Interviewer: What surface does this binder cover?

Designer: A mostly helical patch on a DUF3164 domain-containing protein from Flavobacteriales, where aromatic and aliphatic side chains lie among charged ones. The binder is a 64-residue minibinder that meets it mainly with a helix.

Interviewer: Here is the target sequence: MNNLEQLLQKPISELSSAELEQVMTHKREQERQKEAKERADYEDEKEVFINDLAGAFREQAEKLKAIKSMAIGKGMELNRRIYEINGKEMKEGQKTFTIKNKKDNVKVVIDTQERFEFTEEAQVHISAIKDIFKEKFEQRNKGFYSLLDSILMRNSNGDYDAKLLTKARLQVRKIGDEALITEFDKLQDCMRVVGSSTYLRVYERDENKKWRDISLNFSSI

And the starting binder: MKKLRLYIELDEDEDFTYEYELDGDDSELDEQDIRIIAAFIAAYISSINDDEFEDGKLEVEYEL

Modelled complex:
Amino acid sequence: MNNLEQLLQKPISELSSAELEQVMTHKREQERQKEAKERADYEDEKEVFINDLAGAFREQAEKLKAIKSMAIGKGMELNRRIYEINGKEMKEGQKTFTIKNKKDNVKVVIDTQERFEFTEEAQVHISAIKDIFKEKFEQRNKGFYSLLDSILMRNSNGDYDAKLLTKARLQVRKIGDEALITEFDKLQDCMRVVGSSTYLRVYERDENKKWRDISLNFSSI
Amino acid sequence: MKKLRLYIELDEDEDFTYEYELDGDDSELDEQDIRIIAAFIAAYISSINDDEFEDGKLEVEYEL
């Protein structure tokens, strides 16, 4: 038992001034060592948690990539095979197909969305469509004209909204307005395909028999 | 002042139906013009969210 250990066992009232200073210095150092260890343990636990979590995320990301690749490949094969079984070939340009299980409670949707750009001529036909709306509505209903005019505006990227304009063309053809049909048809001819993306979605029916997306978005889980 | 209410329903095939109510005299409204407006609103909604508007009814109100 060293001298310091003997001093630590005495009551404080039995210590000289020099002995008390030695005890208090030891207790302060012991407290500093405890705090340093607690801080080091905290930093070590934080480092392990961060790195382990990142590793888990990377592993799941690779699994999701593999699932997507396999599902798209197999889904396209199955779609081709059902055409072949019926003595037919799959149509060029088929963009979307859906397959369901036997219970009709799970469906898989594979959707190929084309990306479009508009030629410079598109402005001519957009302007013509705007003029038709102006002639029909501006003096009779400024609200309608303003709404329709805003729909034809360029998006924040400076491009016309190809999806919106394609859907609008379909509705215009159902309405049967010849002036609008003419300009929307010409606008369609100004669209050029510049790429495509294939999307995969899996749905299941909920308690109310409505289709619900099986979401892989982490915020939805 | 005149107000037009549009009730638009969009089905799974992107076909739409609409109904409208007009507060006031409707002698100045061309029904095909209302159909054109409803069609473009339906196309706009369909373009924003293809999967979430299957069973929805949309109400839109305009001052004429």

What kind of evidence do we have?

Designer: The structures are predicted, and every binding outcome is computed from them rather than measured. Each design is compared with the baseline, the best so far. Residues numbered up to 64 here are the binder's, and those above 100 are the target's.

Interviewer: Should I prioritize I37F when choosing which binders to make?

Designer: Yes, predicted binding rises sharply. On the binder's helix, I37 touches target F144 and L148. Phenylalanine keeps both and also reaches F137 and L147, so the larger ring probably fills this hydrophobic patch better. Binder E14 loses its salt bridge to K167, but the design still becomes the baseline.

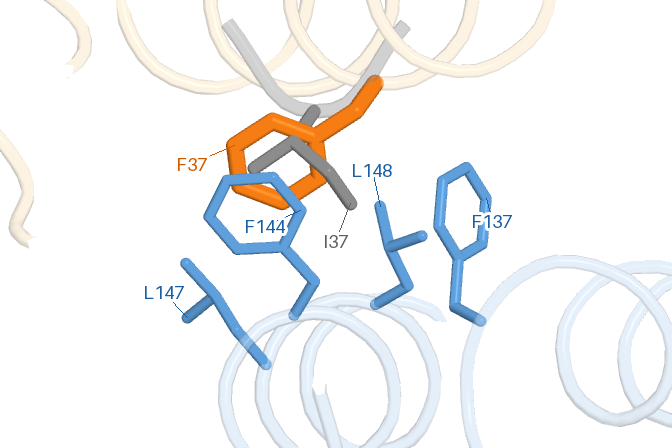
I37F beside target F137, F144, L147 and L148, with the old side chain gray, the new one orange and target residues blue. In every panel, a dashed line is a polar contact in that particular model; the text follows the consensus of the predictions, so the two can differ.

Interviewer: How does Y44K affect the thermodynamic favourability of binding?

Designer: It goes down in the prediction. Y44, further along the helix, rests against target I151 and L164. Lysine keeps L164 and hydrogen bonds to the backbone of I151 and R154, but the binder shifts and trades contacts elsewhere. The new bonds apparently don't make up for the losses, so the baseline stands.

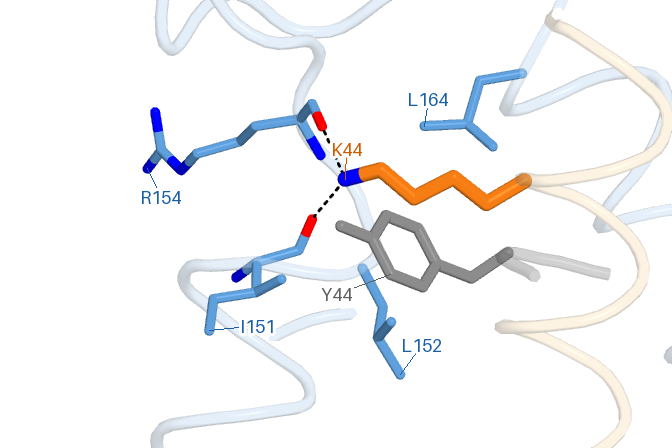
Y44K with target I151, L152, R154 and L164.

Interviewer: Is binding lower or higher after A39L?

Designer: Lower, as modelled. This helix alanine touches target Q171, while leucine also reaches A168, V172 and I175. Next door, however, binder F40 gains V172 but loses I151, L152 and L164. The extra bulk may disturb its neighbour's fit, and alanine stays.

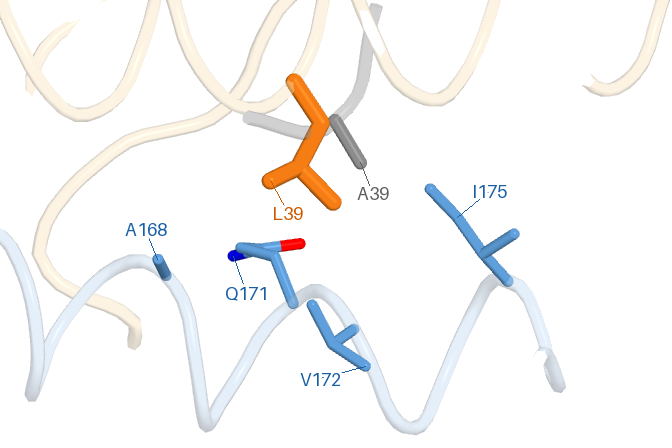
A39L with target A168, Q171, V172 and I175.

Interviewer: F16Y+Q32D: good idea or bad idea for binding?

Designer: Bad idea; predicted binding drops steeply. On the binder's second strand, tyrosine keeps the contacts of F16 with target K167 and Q171 and adds a hydrogen bond to Q171. On the helix, Q32 leans on I175, whereas aspartate finds no lasting partner. That loss could matter, but the two mutations can't be judged separately. Neither is kept.

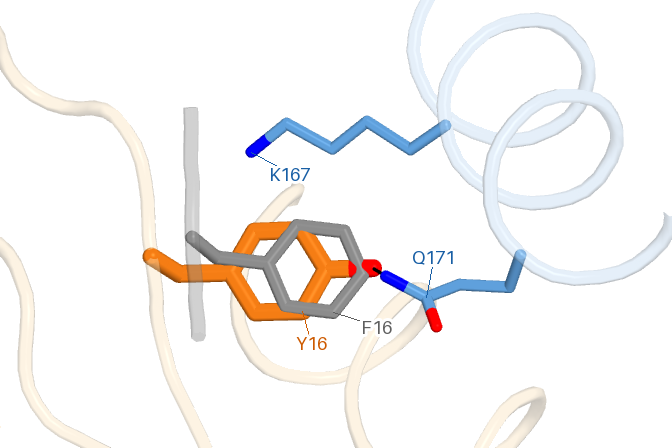
F16Y with target K167 and Q171.

Interviewer: How would you categorise Q32D+Y44F: affinity-enhancing, affinity-reducing or affinity-neutral?

Designer: Strongly affinity-reducing, by prediction. In the baseline, Q32 meets target I175, and Y44 meets I151 and L164. With a charge added at one position and a hydroxyl removed at the other, the binder can't be placed reliably, and the pair is dropped. Both designs containing Q32D fare badly, which casts suspicion on it without isolating it.

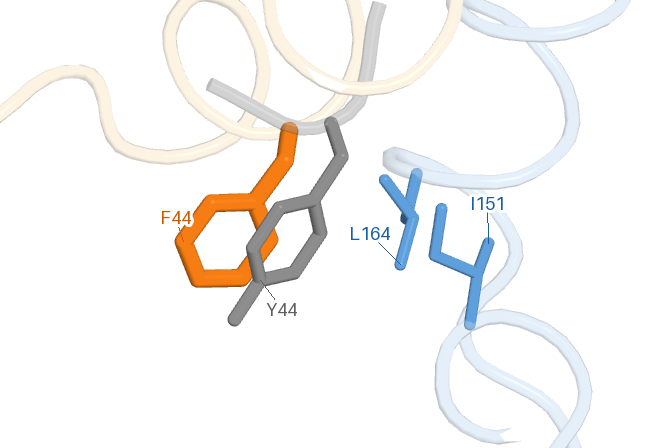
Y44F with target I151 and L164.

Interviewer: Does E28Q deserve priority?

Designer: No, expected binding falls a long way, so glutamate stays. This loop residue only grazes target R140 in either form. Elsewhere, binder L29 loses R140, D33 loses K136 and F16 loses K167, though I36 and F40 gain contacts. Removing a negative charge near arginine may weaken an attraction, but the local contacts don't explain so large a fall.

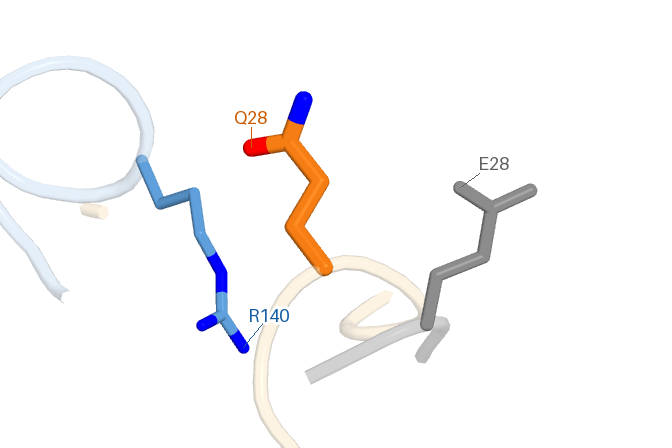
E28Q with target R140.

Interviewer: What happens to the favourability of binding with R35Q+F37N?

Designer: It is computed to go far down. The baseline's R35 lies against target I175, and F37 sits among F137, F144, L147 and L148. The variant has no dependable placement and is set aside. A small polar asparagine plausibly suits that oily patch poorly, although R35Q may contribute.

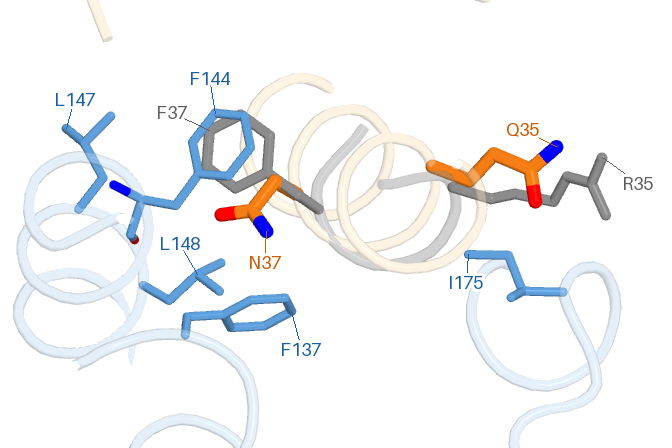
R35Q+F37N with target F137, F144, L147, L148 and I175.

Interviewer: Does Y62N leave binding lower or higher?

Designer: Much lower, the prediction says. Y62, on the third strand, contacts target L147. With asparagine there, the binder's position on the target becomes uncertain. The ring may cover the hydrophobic patch or support the binder's own fold, since asparagine is less suited to strands. Tyrosine stays.

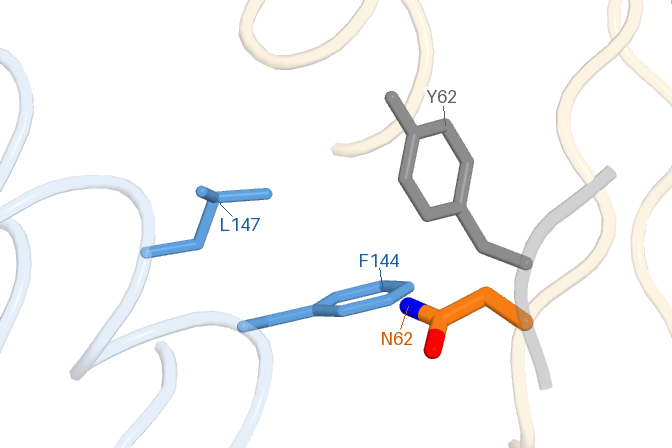
Y62N, laid onto the earlier design's pose, with target F144 and L147.

Interviewer: Is F40M a good idea or a bad one?

Designer: Neither, really. Predicted binding holds about steady. From the middle of the helix, F40 touches target F133, L148, I151, L152, L164 and A168. Methionine keeps F133, L148 and A168, gives up the others and adds V172. A flexible hydrophobic chain seems an adequate substitute for the ring, but the baseline doesn't change.

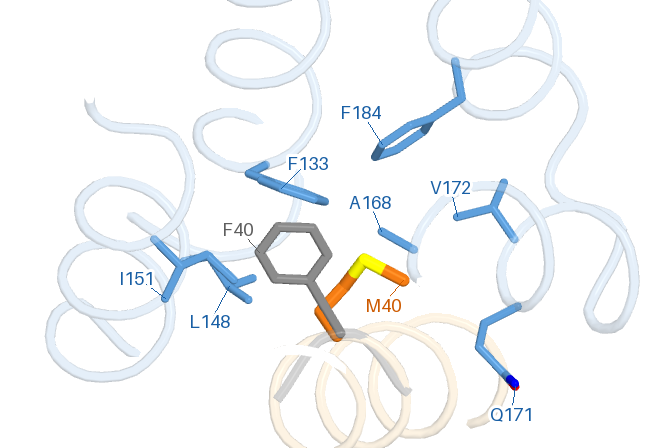
F40M amid target residues including F133, L148, I151, A168 and V172.

Interviewer: Which category does F40L fall into?

Designer: Affinity-enhancing, as modelled, and it joins I37F in the baseline. Leucine trades the ring's contacts with target I151, L152 and L164 for V172, keeping F133, L148 and A168, and binder D15 gains a salt bridge to K167. Methionine does all that too, so those contacts can't explain the difference. Leucine's branched, less flexible shape may fit better, and binder I41 now also reaches L148.

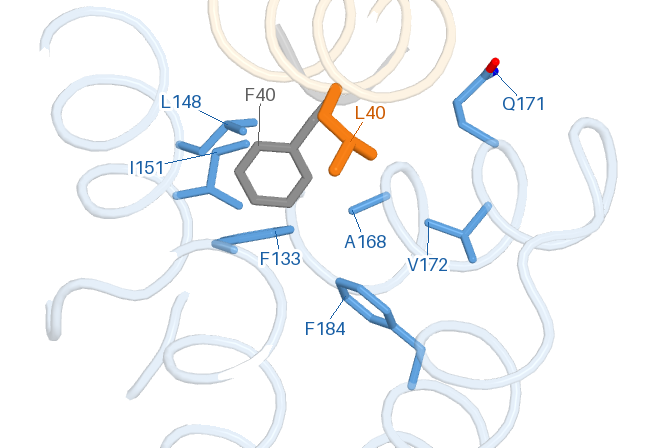
F40L amid target residues including F133, L148, I151, A168 and V172.

Interviewer: Should F16R+D33A be high on my list?

Designer: No, deprioritize it; computed binding falls heavily. In the baseline, F16 touches target Q171, while D33 on the helix lies against K136 and F137 and forms a salt bridge with K136. The variant yields no trustworthy arrangement. Alanine removes a possible repulsion from target D177 but also the bridge, and arginine adds positive charge near a lysine-bearing surface. Either mutation could be responsible.

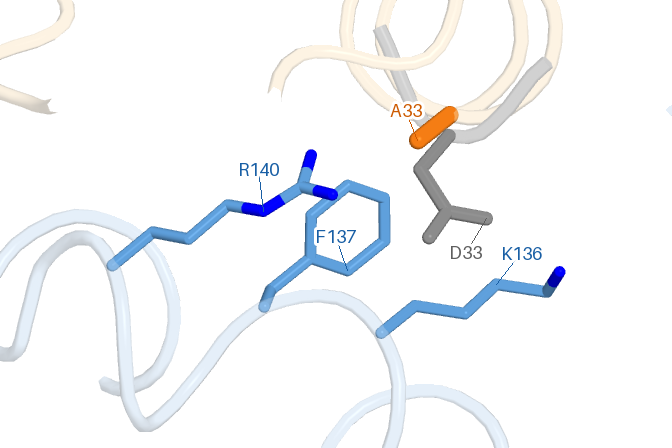
D33A with target K136, F137 and R140.

Interviewer: How does the favourability of binding respond to Y44K+S47T?

Designer: It goes up in the prediction, and both mutations enter the baseline. Lysine keeps tyrosine's contacts with target I151 and L164 and makes a hydrogen bond to S150. On the same helix, S47 only brushes L164 and K167, whereas threonine settles against K163, L164 and K167 and hydrogen bonds to K167. Y44K alone loses ground, so it is tempting to credit threonine's extra methyl group. But that design has F40 and this one has L40, so the background may matter too.

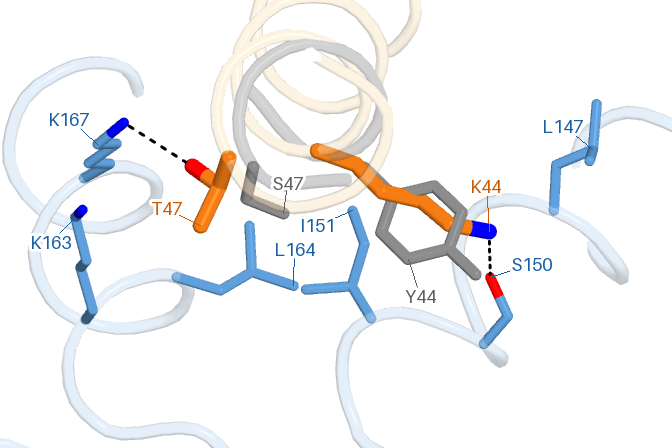
Y44K+S47T with target L147, S150, I151, K163, L164 and K167.

Interviewer: On that baseline, is binding lower or higher after L40F?

Designer: Predicted binding is far lower. The ring keeps target F133, A168 and V172 but exchanges L148 for F184. The binder shifts, its F37 loses F137, and the salt bridge from D15 to K167 disappears. Phenylalanine may be too bulky to let the helix seat as well. Leucine wins in both backgrounds and stays.

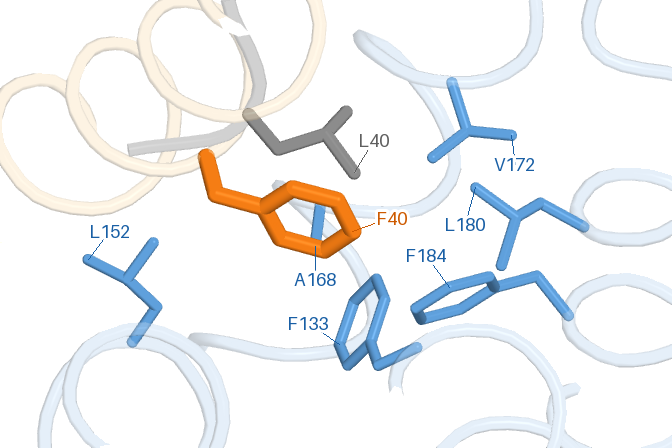
L40F, with the old binder laid onto the new pose, near target F133, A168, V172 and F184.

Interviewer: And F37A, good idea or bad?

Designer: Bad idea; modelled binding drops. Alanine retains target F144 but loses F137, L147 and L148. Binder I41, Y62 and E63 each lose a contact as well. Together with the isoleucine comparison, this suggests the patch rewards a large hydrophobic side chain, and F37 remains.

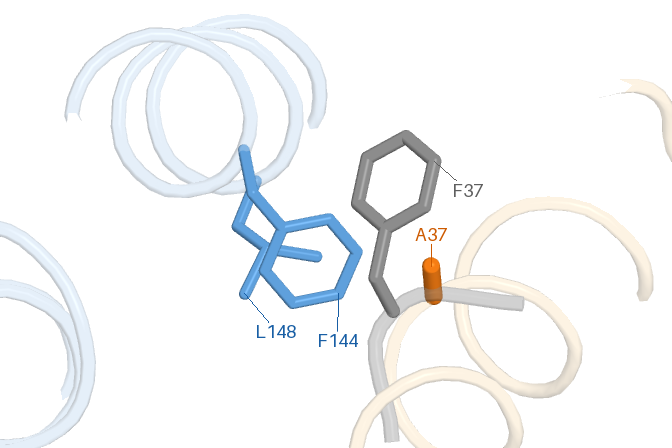
F37A, with the old binder laid onto the new pose, near target F144 and L148.

Interviewer: Is D26F enhancing, reducing or neutral?

Designer: It is predicted to be strongly affinity-reducing. D26 sits in a loop with no consistent target partner. Phenylalanine reaches target F144, but the binder moves and its L40 loses V172. The new contact may come at the expense of the helix's fit, so aspartate is retained.

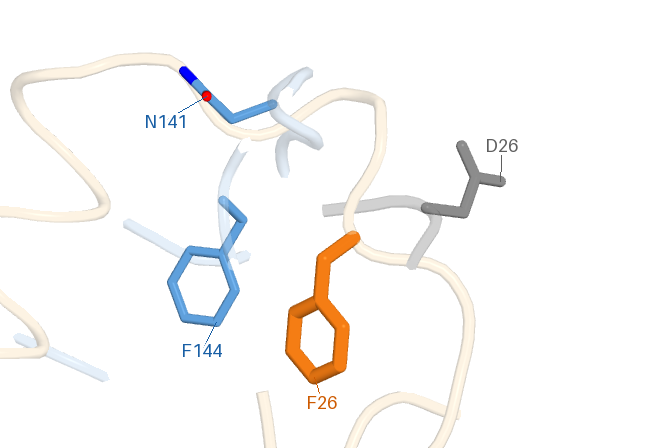
D26F, with the old binder laid onto the new pose, near target N141 and F144.

Interviewer: Is there a reason to prioritize I48E?

Designer: No particular reason; expected binding is essentially unchanged. I48, late in the helix, only skims target D161 and L164. Glutamate puts a like charge near D161, yet this peripheral position seems to tolerate it, perhaps because the side chain can turn toward water. The baseline keeps isoleucine.

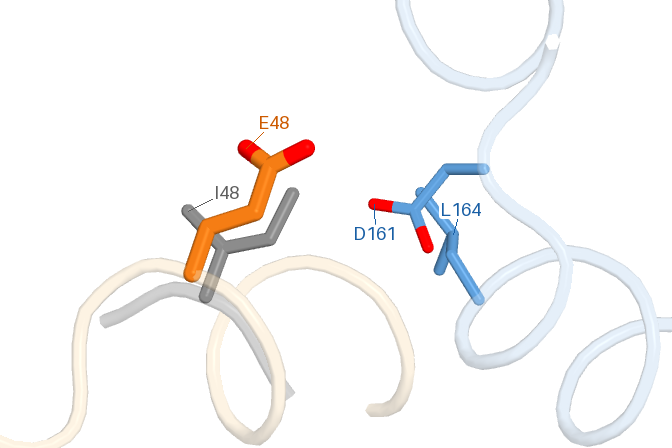
I48E with target D161 and L164.

Interviewer: Which design comes out best overall?

Designer: The one carrying I37F+L40 in place of F40, together with the changes at 44 and 47, written in full as I37F+F40L+Y44K+S47T. It is predicted to bind far better than the start, with a confidently modelled interface.

Its sequence is: MKKLRLYIELDEDEDFTYEYELDGDDSELDEQDIRIFAALIAAKISTINDDEFEDGKLEVEYEL

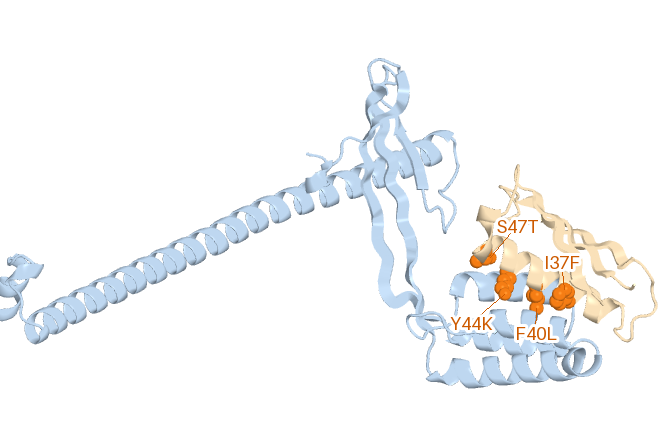
The final complex, with the target pale blue, the binder pale orange and side chains that differ from the start as orange spheres.

Interviewer: So what does this target want from a binder?

Designer: The predictions favor a helix with hydrophobic side chains sized to each site. Position 37 prefers an aromatic ring against target F137, F144, L147 and L148. Position 40 prefers leucine against F133, L148, A168 and V172, with a small alanine beside it at 39. From the strand, Y62 helps cover F144 and L147.

Around that core, they favor K44 and T47 together, combining nonpolar contact with hydrogen bonds to target S150 and K167. They also favor keeping E28 acidic near R140 and, less certainly because the evidence comes from paired mutations, keeping F16, Q32, D33 and R35.

They argue against shrinking the aromatics at 37 and 62, adding bulk at 39 or 40, or placing a ring at 26. In these models, an added contact can come with a worse outcome when the rest of the interface is displaced.